# Side-chain substitutions in a nanobody designed against a clostridial thioredoxin family protein

The target, a thioredoxin family protein from Clostridia (possibly a single domain of it): MKGENEKLNLEETMKVKVTIVTLKEPCSACLILNNLVKEIMAKLQNEFNNLDIQYLELSSLAKVHEIEGLEVEKFPAIIVNDEQVTAGELPDINYLISAIEWGSERHE

The starting design, a 116-residue nanobody: EVKLVESGGGLVQPGGSLRLSCAASGSTFFITRMGWYRQTPGKQRDLVADIYSIGKAKYGDSVKGRFTISRDNTKNTVYLQMNSLKPEDTAVYYCYGRPHQREAYWGQGTQVTVSS

A model of the two together, with the target as the first chain:
Amino acid sequence: MKGENEKLNLEETMKVKVTIVTLKEPCSACLILNNLVKEIMAKLQNEFNNLDIQYLELSSLAKVHEIEGLEVEKFPAIIVNDEQVTAGELPDINYLISAIEWGSERHE
Amino acid sequence: EVKLVESGGGLVQPGGSLRLSCAASGSTFFITRMGWYRQTPGKQRDLVADIYSIGKAKYGDSVKGRFTISRDNTKNTVYLQMNSLKPEDTAVYYCYGRPHQREAYWGQGTQVTVSS
């Protein structure tokens, strides 16, 4: 059983895009959530070397349809590649890790 | 640390169905990937199915369309619904679970026999 970790190498690790969508003028509770999300992403950046983390601020909801993968318009939103993981709440970090691990592997 | 407890194997006629379950218990870490392999004597283990906690799943070619994997993240339990069973499905089925940044854990196996 010990051989699995030795077969995971940088050639097989795919780049994972994580998009954090926030409102430009968030409410007080939303500010707290935004800061907690930043802390979580900083931790995950240390655990994964294949993350491309992008922060997007929206000045209005008129442009939400231009954001690939945004399905529920609640903020902060976290999108892993093109699939939304959270909407307007603190993420389940284990679920987020699983989404990143899925995206890190090659799929057909 | 992690203990995998399998259930649901047995003897079934061709065309029949079985449902395997595997519950993970033990330490404080989350198992991001769970699944099943199977092995017949003298052959290497083959992937049957696996599933991530986000619900994404993979299947071996020989079982696609007949088997369905699912999981309950709150119970750290994975299920394998096996329909339209064939004699070729006879094997020992091993549950596994892979926690984030840790080695996979394996169950002891459960025999599935498809025979008239």
């Amino acid at each position: 059983m010990k051989g699995e970790n030795e077969k995971l190498n940088l050639e097989e690790t795919m780049k994972v895009k994580v998009t954090i969508v926030t409102l430009k003028e968030p409410c007080s509770a939303c500010l707290i959530l935004n800061n907690l999300v930043k802390e979580i992403m900083a931790k995950l950046q240390n655990e994964f070397n294949n993350l491309d983390i992008q922060y997007l601020e929206l000045s209005s909801l008129a442009k939400v349809h231009e954001i690939e993968g945004l399905e529920v318009e609640k903020f902060p939103a976290i999108i892993v590649n093109d699939e939304q993981v959270t909407a307007g709440e603190l993420p389940d970090i284990n679920y987020l890790i699983s989404a990143i691990e899925w995206g890190s592997e090659r799929h057909e | 640390e992690v203990k995998l407890v399998e259930s649901g194997g047995g003897l079934v006629q061709p065309g029949g169905s079985l449902r395997l379950s595997c519950a993970a218990s033990g330490s404080t870490f989350f198992i991001t990937r769970m699944g099943w392999y199977r092995q017949t004597p003298g052959k290497q283990r083959d992937l049957v199915a696996d599933i991530y906690s986000i619900g994404k799943a993979k299947y071996g070619d020989s079982v696609k369309g007949r088997f369905t994997i699912s999981r309950d993240n709150t119970k750290n339990t994975v299920y394998l619904q096996m329909n339209s069973l064939k004699p070729e499905d006879t094997a020992v089925y091993y549950c596994y679970g892979r926690p984030h940044q840790r080695e996979a854990y394996w169950g002891q196996g459960t025999q599935v026999t498809v025979s008239s």

The site centred on a helical stretch of the target that presents Asn94, Tyr95, Ile97, Ser98, Ala99, Glu101 and Trp102. Around it lay Phe48 and the acidic Glu47, Glu83 and Glu105. The nanobody reached this surface with all three binding loops, CDR1, CDR2 and CDR3. Residues are numbered sequentially along each chain, not by an antibody scheme.

All structures and outcomes described here were computed, not measured. Each design was built from, and compared with, the working design, meaning the best one up to that point.

## Contacts from CDR2 and CDR3

With glutamine in place of Ser53 in CDR2, the nanobody was predicted to bind better than the starting design. Serine had hydrogen-bonded to target Ser98 through both side chain and backbone. Glutamine kept the backbone bond and reached target Asn94 and Tyr95. Binder Phe30 left Asn94, but Phe29 and Ile54 gained backbone hydrogen bonds to the helix, and Thr32 met target Ile97. The longer polar side chain probably seated the loops more fully, and Gln53 entered the working design.

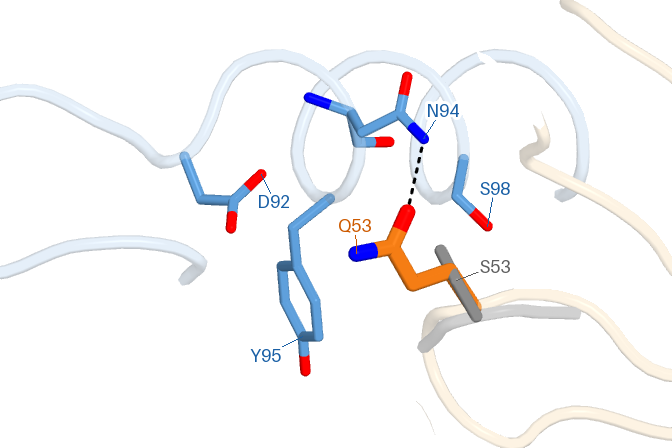
Glutamine in place of Ser53 near target Asn94, Tyr95 and Ser98, with the old side chain in gray, the new one in orange and target residues in blue. Each close-up shows one of several predicted models, with close polar atoms joined by dashes; the text goes by what most predictions agree on, which may be fewer bonds.

With leucine in place of Gln101 in CDR3, the binder plausibly bound about as well as the working design, going by the model. Glutamine had only grazed target Glu47, whereas leucine rested against it. A nonpolar contact with a charged residue at the edge of the site may be worth little, and Gln101 stayed.

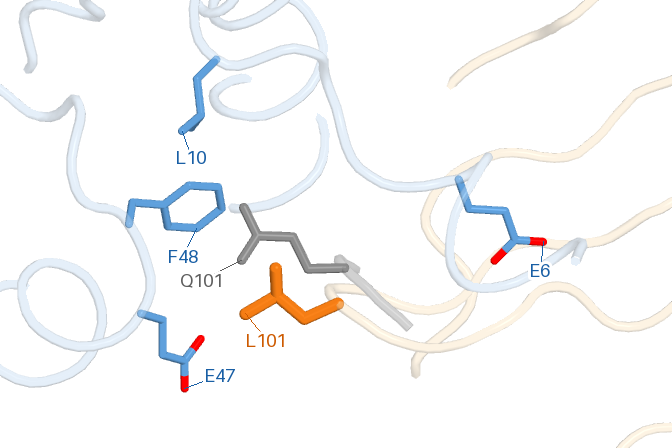
Leucine in place of binder Gln101, near target Glu47 and Phe48.

With lysine in place of Ile54 in CDR2 and leucine in place of Arg98 in CDR3, the predicted complex seemed far more loosely bound, and the pair was dropped. The binder could not be placed reliably. Ile54 had lain against target Tyr95, Ser98, Ala99 and Trp102, while binder Arg98 had made no consistent contact. A charge in that largely nonpolar patch is a likely cause, although the two substitutions were not separated.

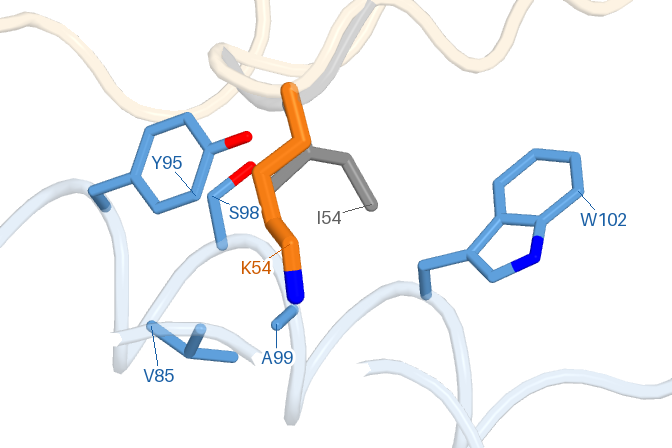
Lysine in place of Ile54, laid onto the earlier design's pose beside target Tyr95, Ser98, Ala99 and Trp102.

## CDR1 along the target helix

According to the prediction, the design with serine in place of Phe29 bound better than the working design. Both residues hydrogen-bonded to target Asn94 through the backbone, so the ring had supplied no evident contact. Binder Thr32 gained packing against target Glu101, while Lys58 lost its contact with target Trp102. These shifts do not clearly explain the gain, though a small polar residue may have let the loop settle more easily. Ser29 was carried forward.

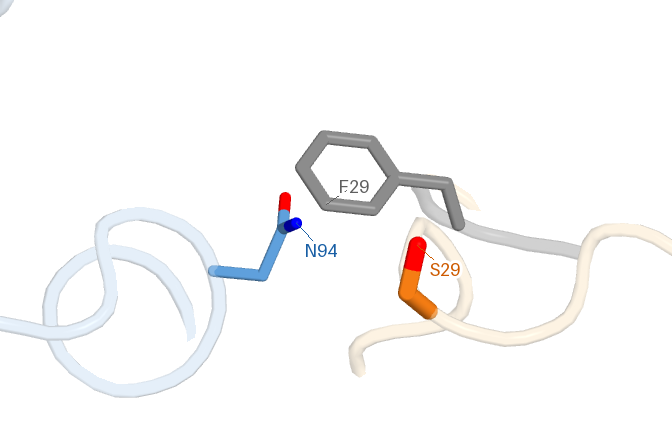
Serine in place of Phe29, beside target Asn94.

With isoleucine in place of Thr32 and serine in place of Gln53, predicted binding was far worse, and neither was kept. Isoleucine still touched target Ile97, Ser98 and Glu101 but lacked threonine's hydrogen bonds to the last two. Serine bonded to Ser98 but gave up glutamine's reach to target Asn94 and Tyr95. Binder Ser29 also lost its bond to Asn94, while Phe30 and Lys58 regained their earlier contacts. Undoing the favourable change at position 53 probably contributed, but its share could not be isolated.

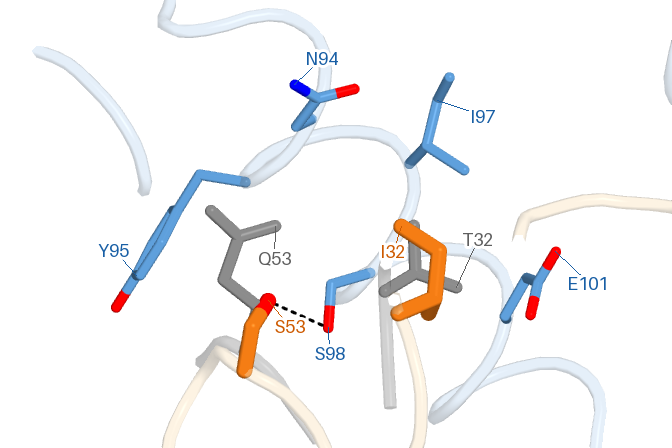
Isoleucine in place of Thr32 and serine in place of Gln53, facing target Asn94, Tyr95, Ile97, Ser98 and Glu101.

With glutamine in place of Arg33, the modelled complex seemed more loosely bound. Arginine had formed a salt bridge with target Glu105, which the shorter, neutral glutamine scarcely reached. The bridge was apparently lost with nothing gained in return, and the working design was unchanged.

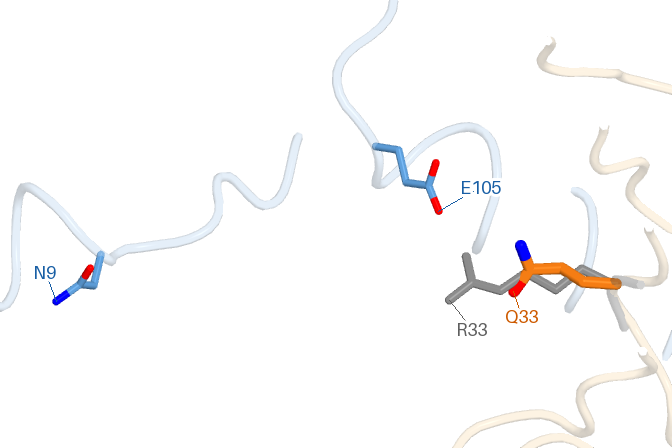
Glutamine in place of Arg33, near target Asn9 and Glu105.

The design with isoleucine in place of Thr32 and valine in place of Arg33 was predicted to bind better than the working design. Isoleucine exchanged threonine's hydrogen bonds for packing along target Asn94, Ile97 and Ser98. Valine gave up the bridge to target Glu105 and only brushed Glu101. Elsewhere in the binder, Arg98 formed a salt bridge with target Glu101, Gln53 bonded to the backbone of target Tyr95, and Lys58 returned to target Trp102.

Unlike the glutamine design, this one made up for the missing bridge with new contacts, perhaps because Glu101 was freed to pair with arginine. Neither substitution could be credited alone, and both were carried forward.

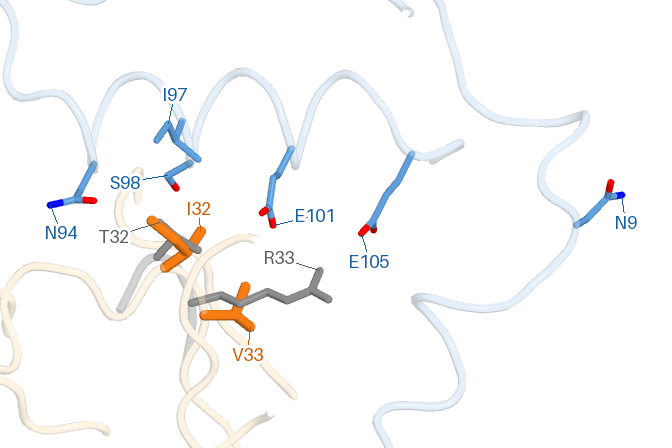
Isoleucine in place of Thr32 and valine in place of Arg33, near target Asn94, Ile97, Ser98, Glu101 and Glu105.

With leucine in place of Ser29, the model suggested far weaker binding. The backbone bond to target Asn94 disappeared, and leucine found no lasting contact of its own. Binder Phe30 moved against Asn94, and His100 lost its packing against target Glu101. The loop seems to have shifted, though size alone cannot explain this, since phenylalanine had supported the same backbone bond. Ser29 was retained.

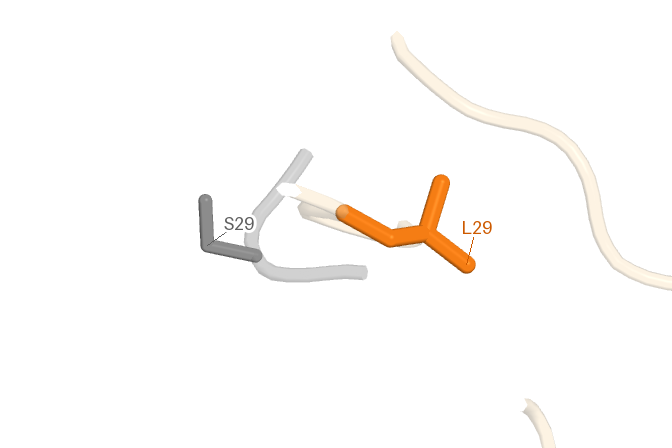
Leucine in place of Ser29, with the old binder laid onto the new pose and no target residue close enough to be drawn.

## The surface around target Glu101 and Trp102

With leucine in place of Phe30 and tryptophan in place of Tyr52, the predicted complex seemed much looser, and both were discarded. Leucine pressed against target Asn94, which phenylalanine had only skimmed. Tryptophan kept tyrosine's contacts with target Glu101 and Trp102 but lay against Glu105 without hydrogen-bonding to it. Binder Arg98 gained a bridge to Glu105, yet Ile32 left Asn94, and Gln53 and Ile54 each lost a hydrogen bond to the helix. Either substitution might have nudged the loops out of position.

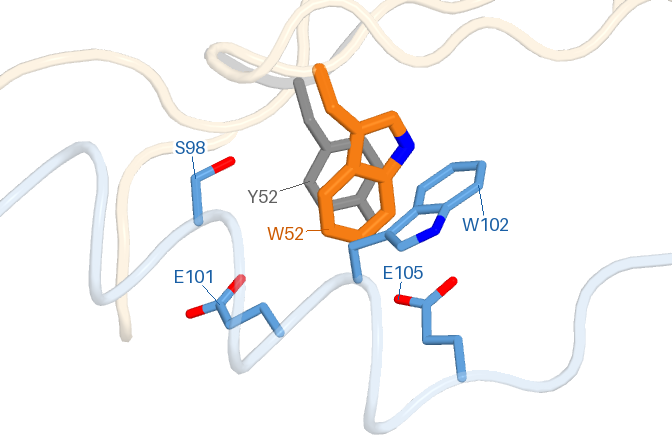
Tryptophan in place of Tyr52, beside target Ser98, Glu101, Trp102 and Glu105.

According to the prediction, histidine in place of Ile32 made binding far worse. Histidine touched target Ile97 and Glu101 and hydrogen-bonded to the latter, but abandoned isoleucine's contacts with Asn94 and Ser98. Binder Gln53 lost its bond to target Tyr95. New contacts from binder Phe30 to Asn94 and from Arg98 to Glu105 did not compensate. A close fit along the helix appeared to matter more than an added hydrogen bond, and Ile32 stayed.

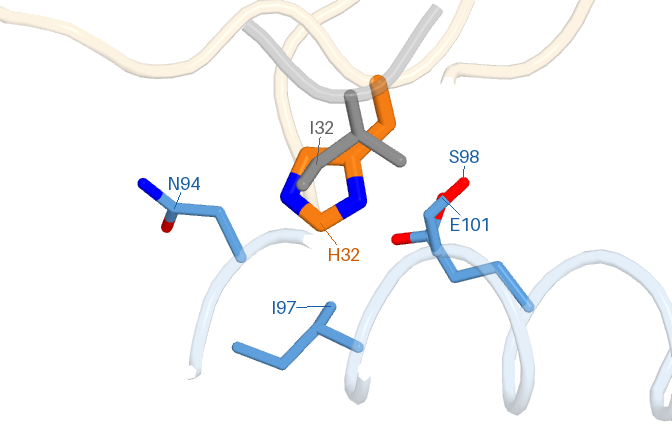
Histidine in place of Ile32, facing target Asn94, Ile97, Ser98 and Glu101.

With serine in place of Tyr52, the binder was expected to bind far worse, and no dependable arrangement of the complex emerged. Tyrosine had laid its ring against target Glu101 and Trp102 while hydrogen-bonding to Glu105. Serine keeps a hydroxyl but is presumably too short to do either job. Tyr52 was retained.

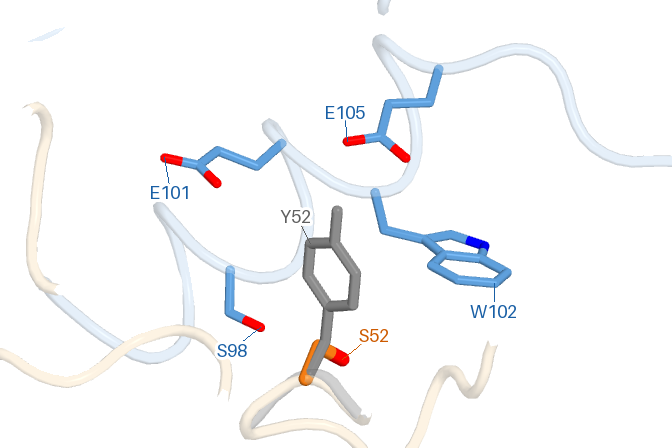
Serine in place of Tyr52, laid onto the earlier design's pose near target Glu101, Trp102 and Glu105.

With glutamine in place of Asp50 in CDR2 and leucine in place of His100 in CDR3, the computed complex seemed far less tightly bound, and the pair was rejected. The binder's position was uncertain. Asp50 had made no regular contact, but His100 had nestled against target Phe48, Ile97 and Glu101 and hydrogen-bonded to Glu101. Leucine cannot form that side-chain bond, which may explain the result, although Asp50 could also have supported the binder's own structure.

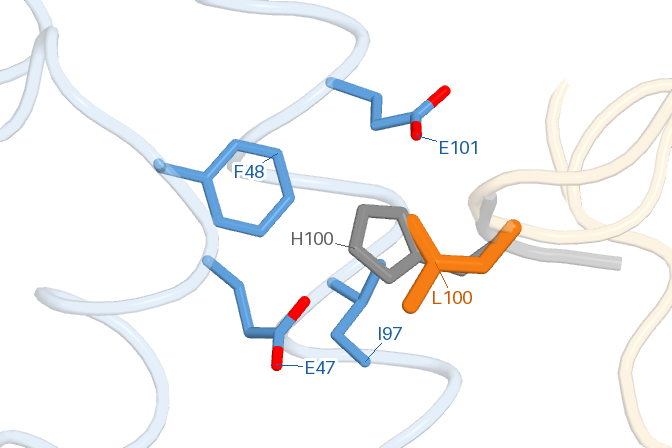
Leucine in place of His100, near target Glu47, Phe48, Ile97 and Glu101.

The design with glutamine in place of Ile32 and leucine in place of Ile54 was predicted to bind far worse and was not kept. It had no convincing placement on the target. Between them, the two isoleucines had covered the helix from target Asn94 to Trp102. Glutamine added polarity and leucine moved the side-chain branch outward, so either could have spoiled that fit.

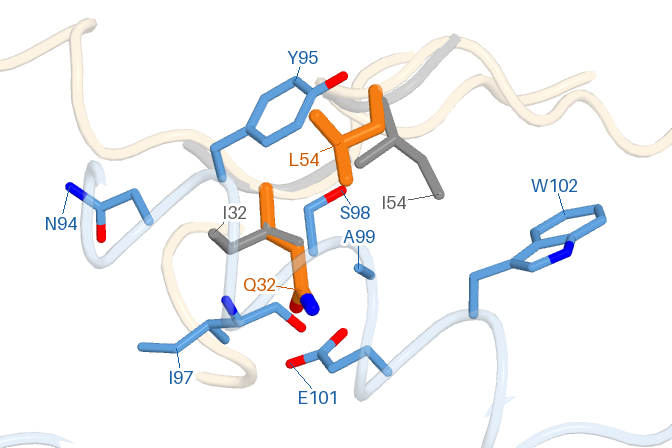
Glutamine in place of Ile32 and leucine in place of Ile54, laid onto the earlier design's pose along target Asn94, Tyr95, Ile97, Ser98 and Trp102.

## Polar and charged contacts across the site

With histidine in place of Phe30 and tyrosine in place of Lys56 in CDR2, the model pointed to much weaker binding and left the binder's position unresolved. Phe30 had hardly met target Asn94, whereas Lys56 had bridged to target Glu83 and lain against Trp102. Loss of the positive charge was the more obvious suspect, but the pair could not establish this. Neither substitution was adopted.

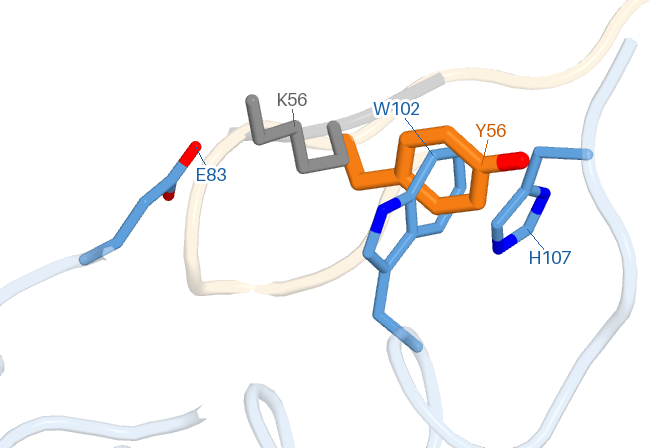
Tyrosine in place of Lys56, laid onto the earlier design's pose near target Glu83, Trp102 and His107.

With serine in place of both Ile32 and Gln53, the predicted complex seemed far more loosely bound, and both were dropped. Ser32 hydrogen-bonded to target Glu101 and Ser53 to target Ser98, but isoleucine's packing and glutamine's contacts with target Asn94 and Tyr95 vanished. Binder Ser29 lost its bond to Asn94 as Phe30 moved in, and Arg98 lost its salt bridge. Two short side chains probably left too much of the helix uncovered.

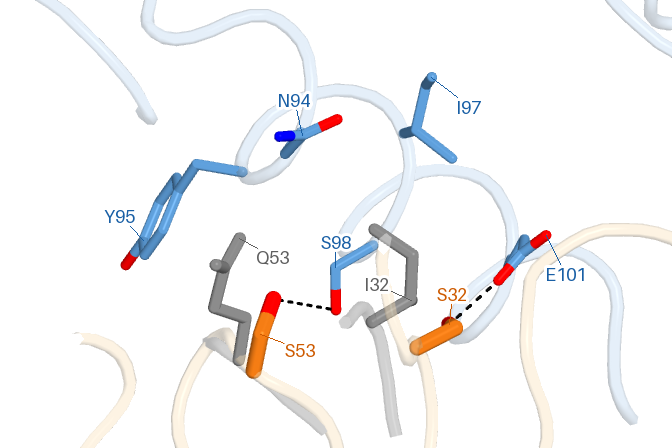
Serine in place of Ile32 and Gln53, facing target Asn94, Tyr95, Ile97, Ser98 and Glu101.

According to the prediction, tryptophan in place of Lys56 bound far worse than the working design, with no trustworthy placement on the target. Lysine offers both a hydrocarbon stem for target Trp102 and a charged tip for Glu83. A bulky, neutral ring cannot do both, which would fit the tyrosine design as well. Lys56 stayed.

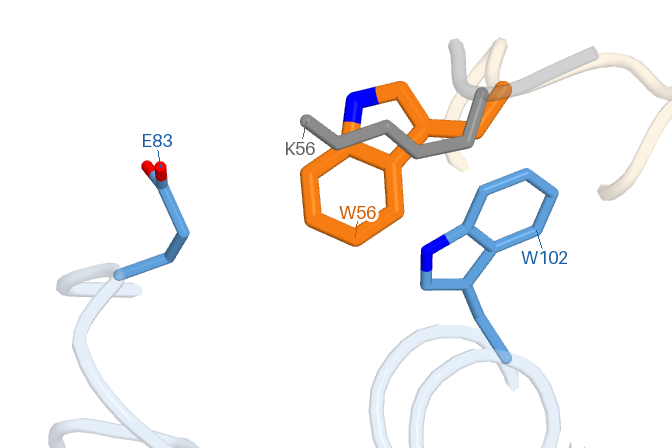
Tryptophan in place of Lys56, near target Glu83 and Trp102.

With glutamate in place of binder Arg98, modelled binding was worse. The salt bridge to target Glu101 was lost, glutamate made no persistent contact, and binder His100 no longer packed against Glu101. Repulsion from this acidic surface is a reasonable explanation, and Arg98 was retained.

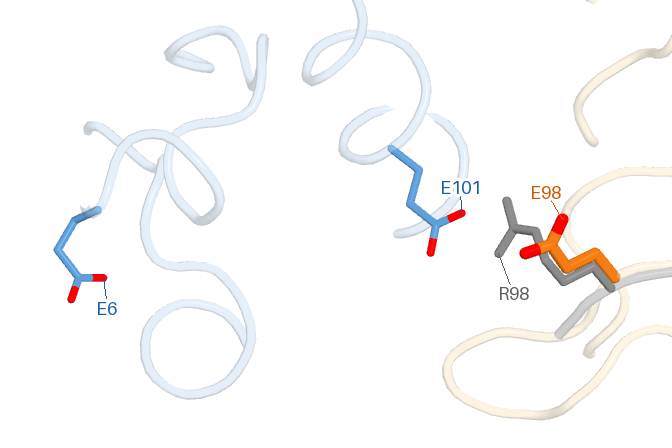
Glutamate in place of binder Arg98, near target Glu6 and Glu101.

## The resulting interface

The best design carried serine in place of Phe29, isoleucine in place of Thr32, valine in place of Arg33 and glutamine in place of Ser53. It was predicted to bind far better than the starting design, with moderate confidence in the modelled interface.

Its sequence: EVKLVESGGGLVQPGGSLRLSCAASGSTSFIIVMGWYRQTPGKQRDLVADIYQIGKAKYGDSVKGRFTISRDNTKNTVYLQMNSLKPEDTAVYYCYGRPHQREAYWGQGTQVTVSS

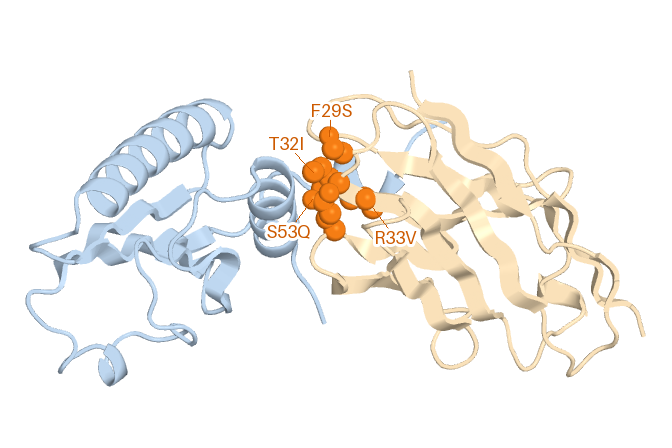
The whole final complex, with the target in pale blue, the binder in pale orange and the side chains that differ from the start as orange spheres.

The predictions favoured close coverage of the target helix. Binder Ile32 and Ile54 supplied branched nonpolar surfaces, Gln53 a long polar side chain reaching target Asn94 and Tyr95, and Ser29 a small residue whose backbone bonded to Asn94. Binder Tyr52 and His100 each combined a ring with a hydrogen bond, to target Glu105 and Glu101 respectively. The evidence for Ile54 and His100 came only from their contacts and from paired substitutions.

Around the helix, the predictions favoured positive charges facing the target's glutamates: binder Lys56 at Glu83, Arg98 at Glu101 and the untested Lys58 at Glu105. Position 33 could give up its charge when valine came together with Ile32, and binder position 101 accepted glutamine or leucine. The predictions argued against leucine at binder position 29, histidine at 32, a short side chain at 52, aromatic rings at 56 and an acid at 98. More generally, they disfavoured giving up packing along the helix for an isolated hydrogen bond.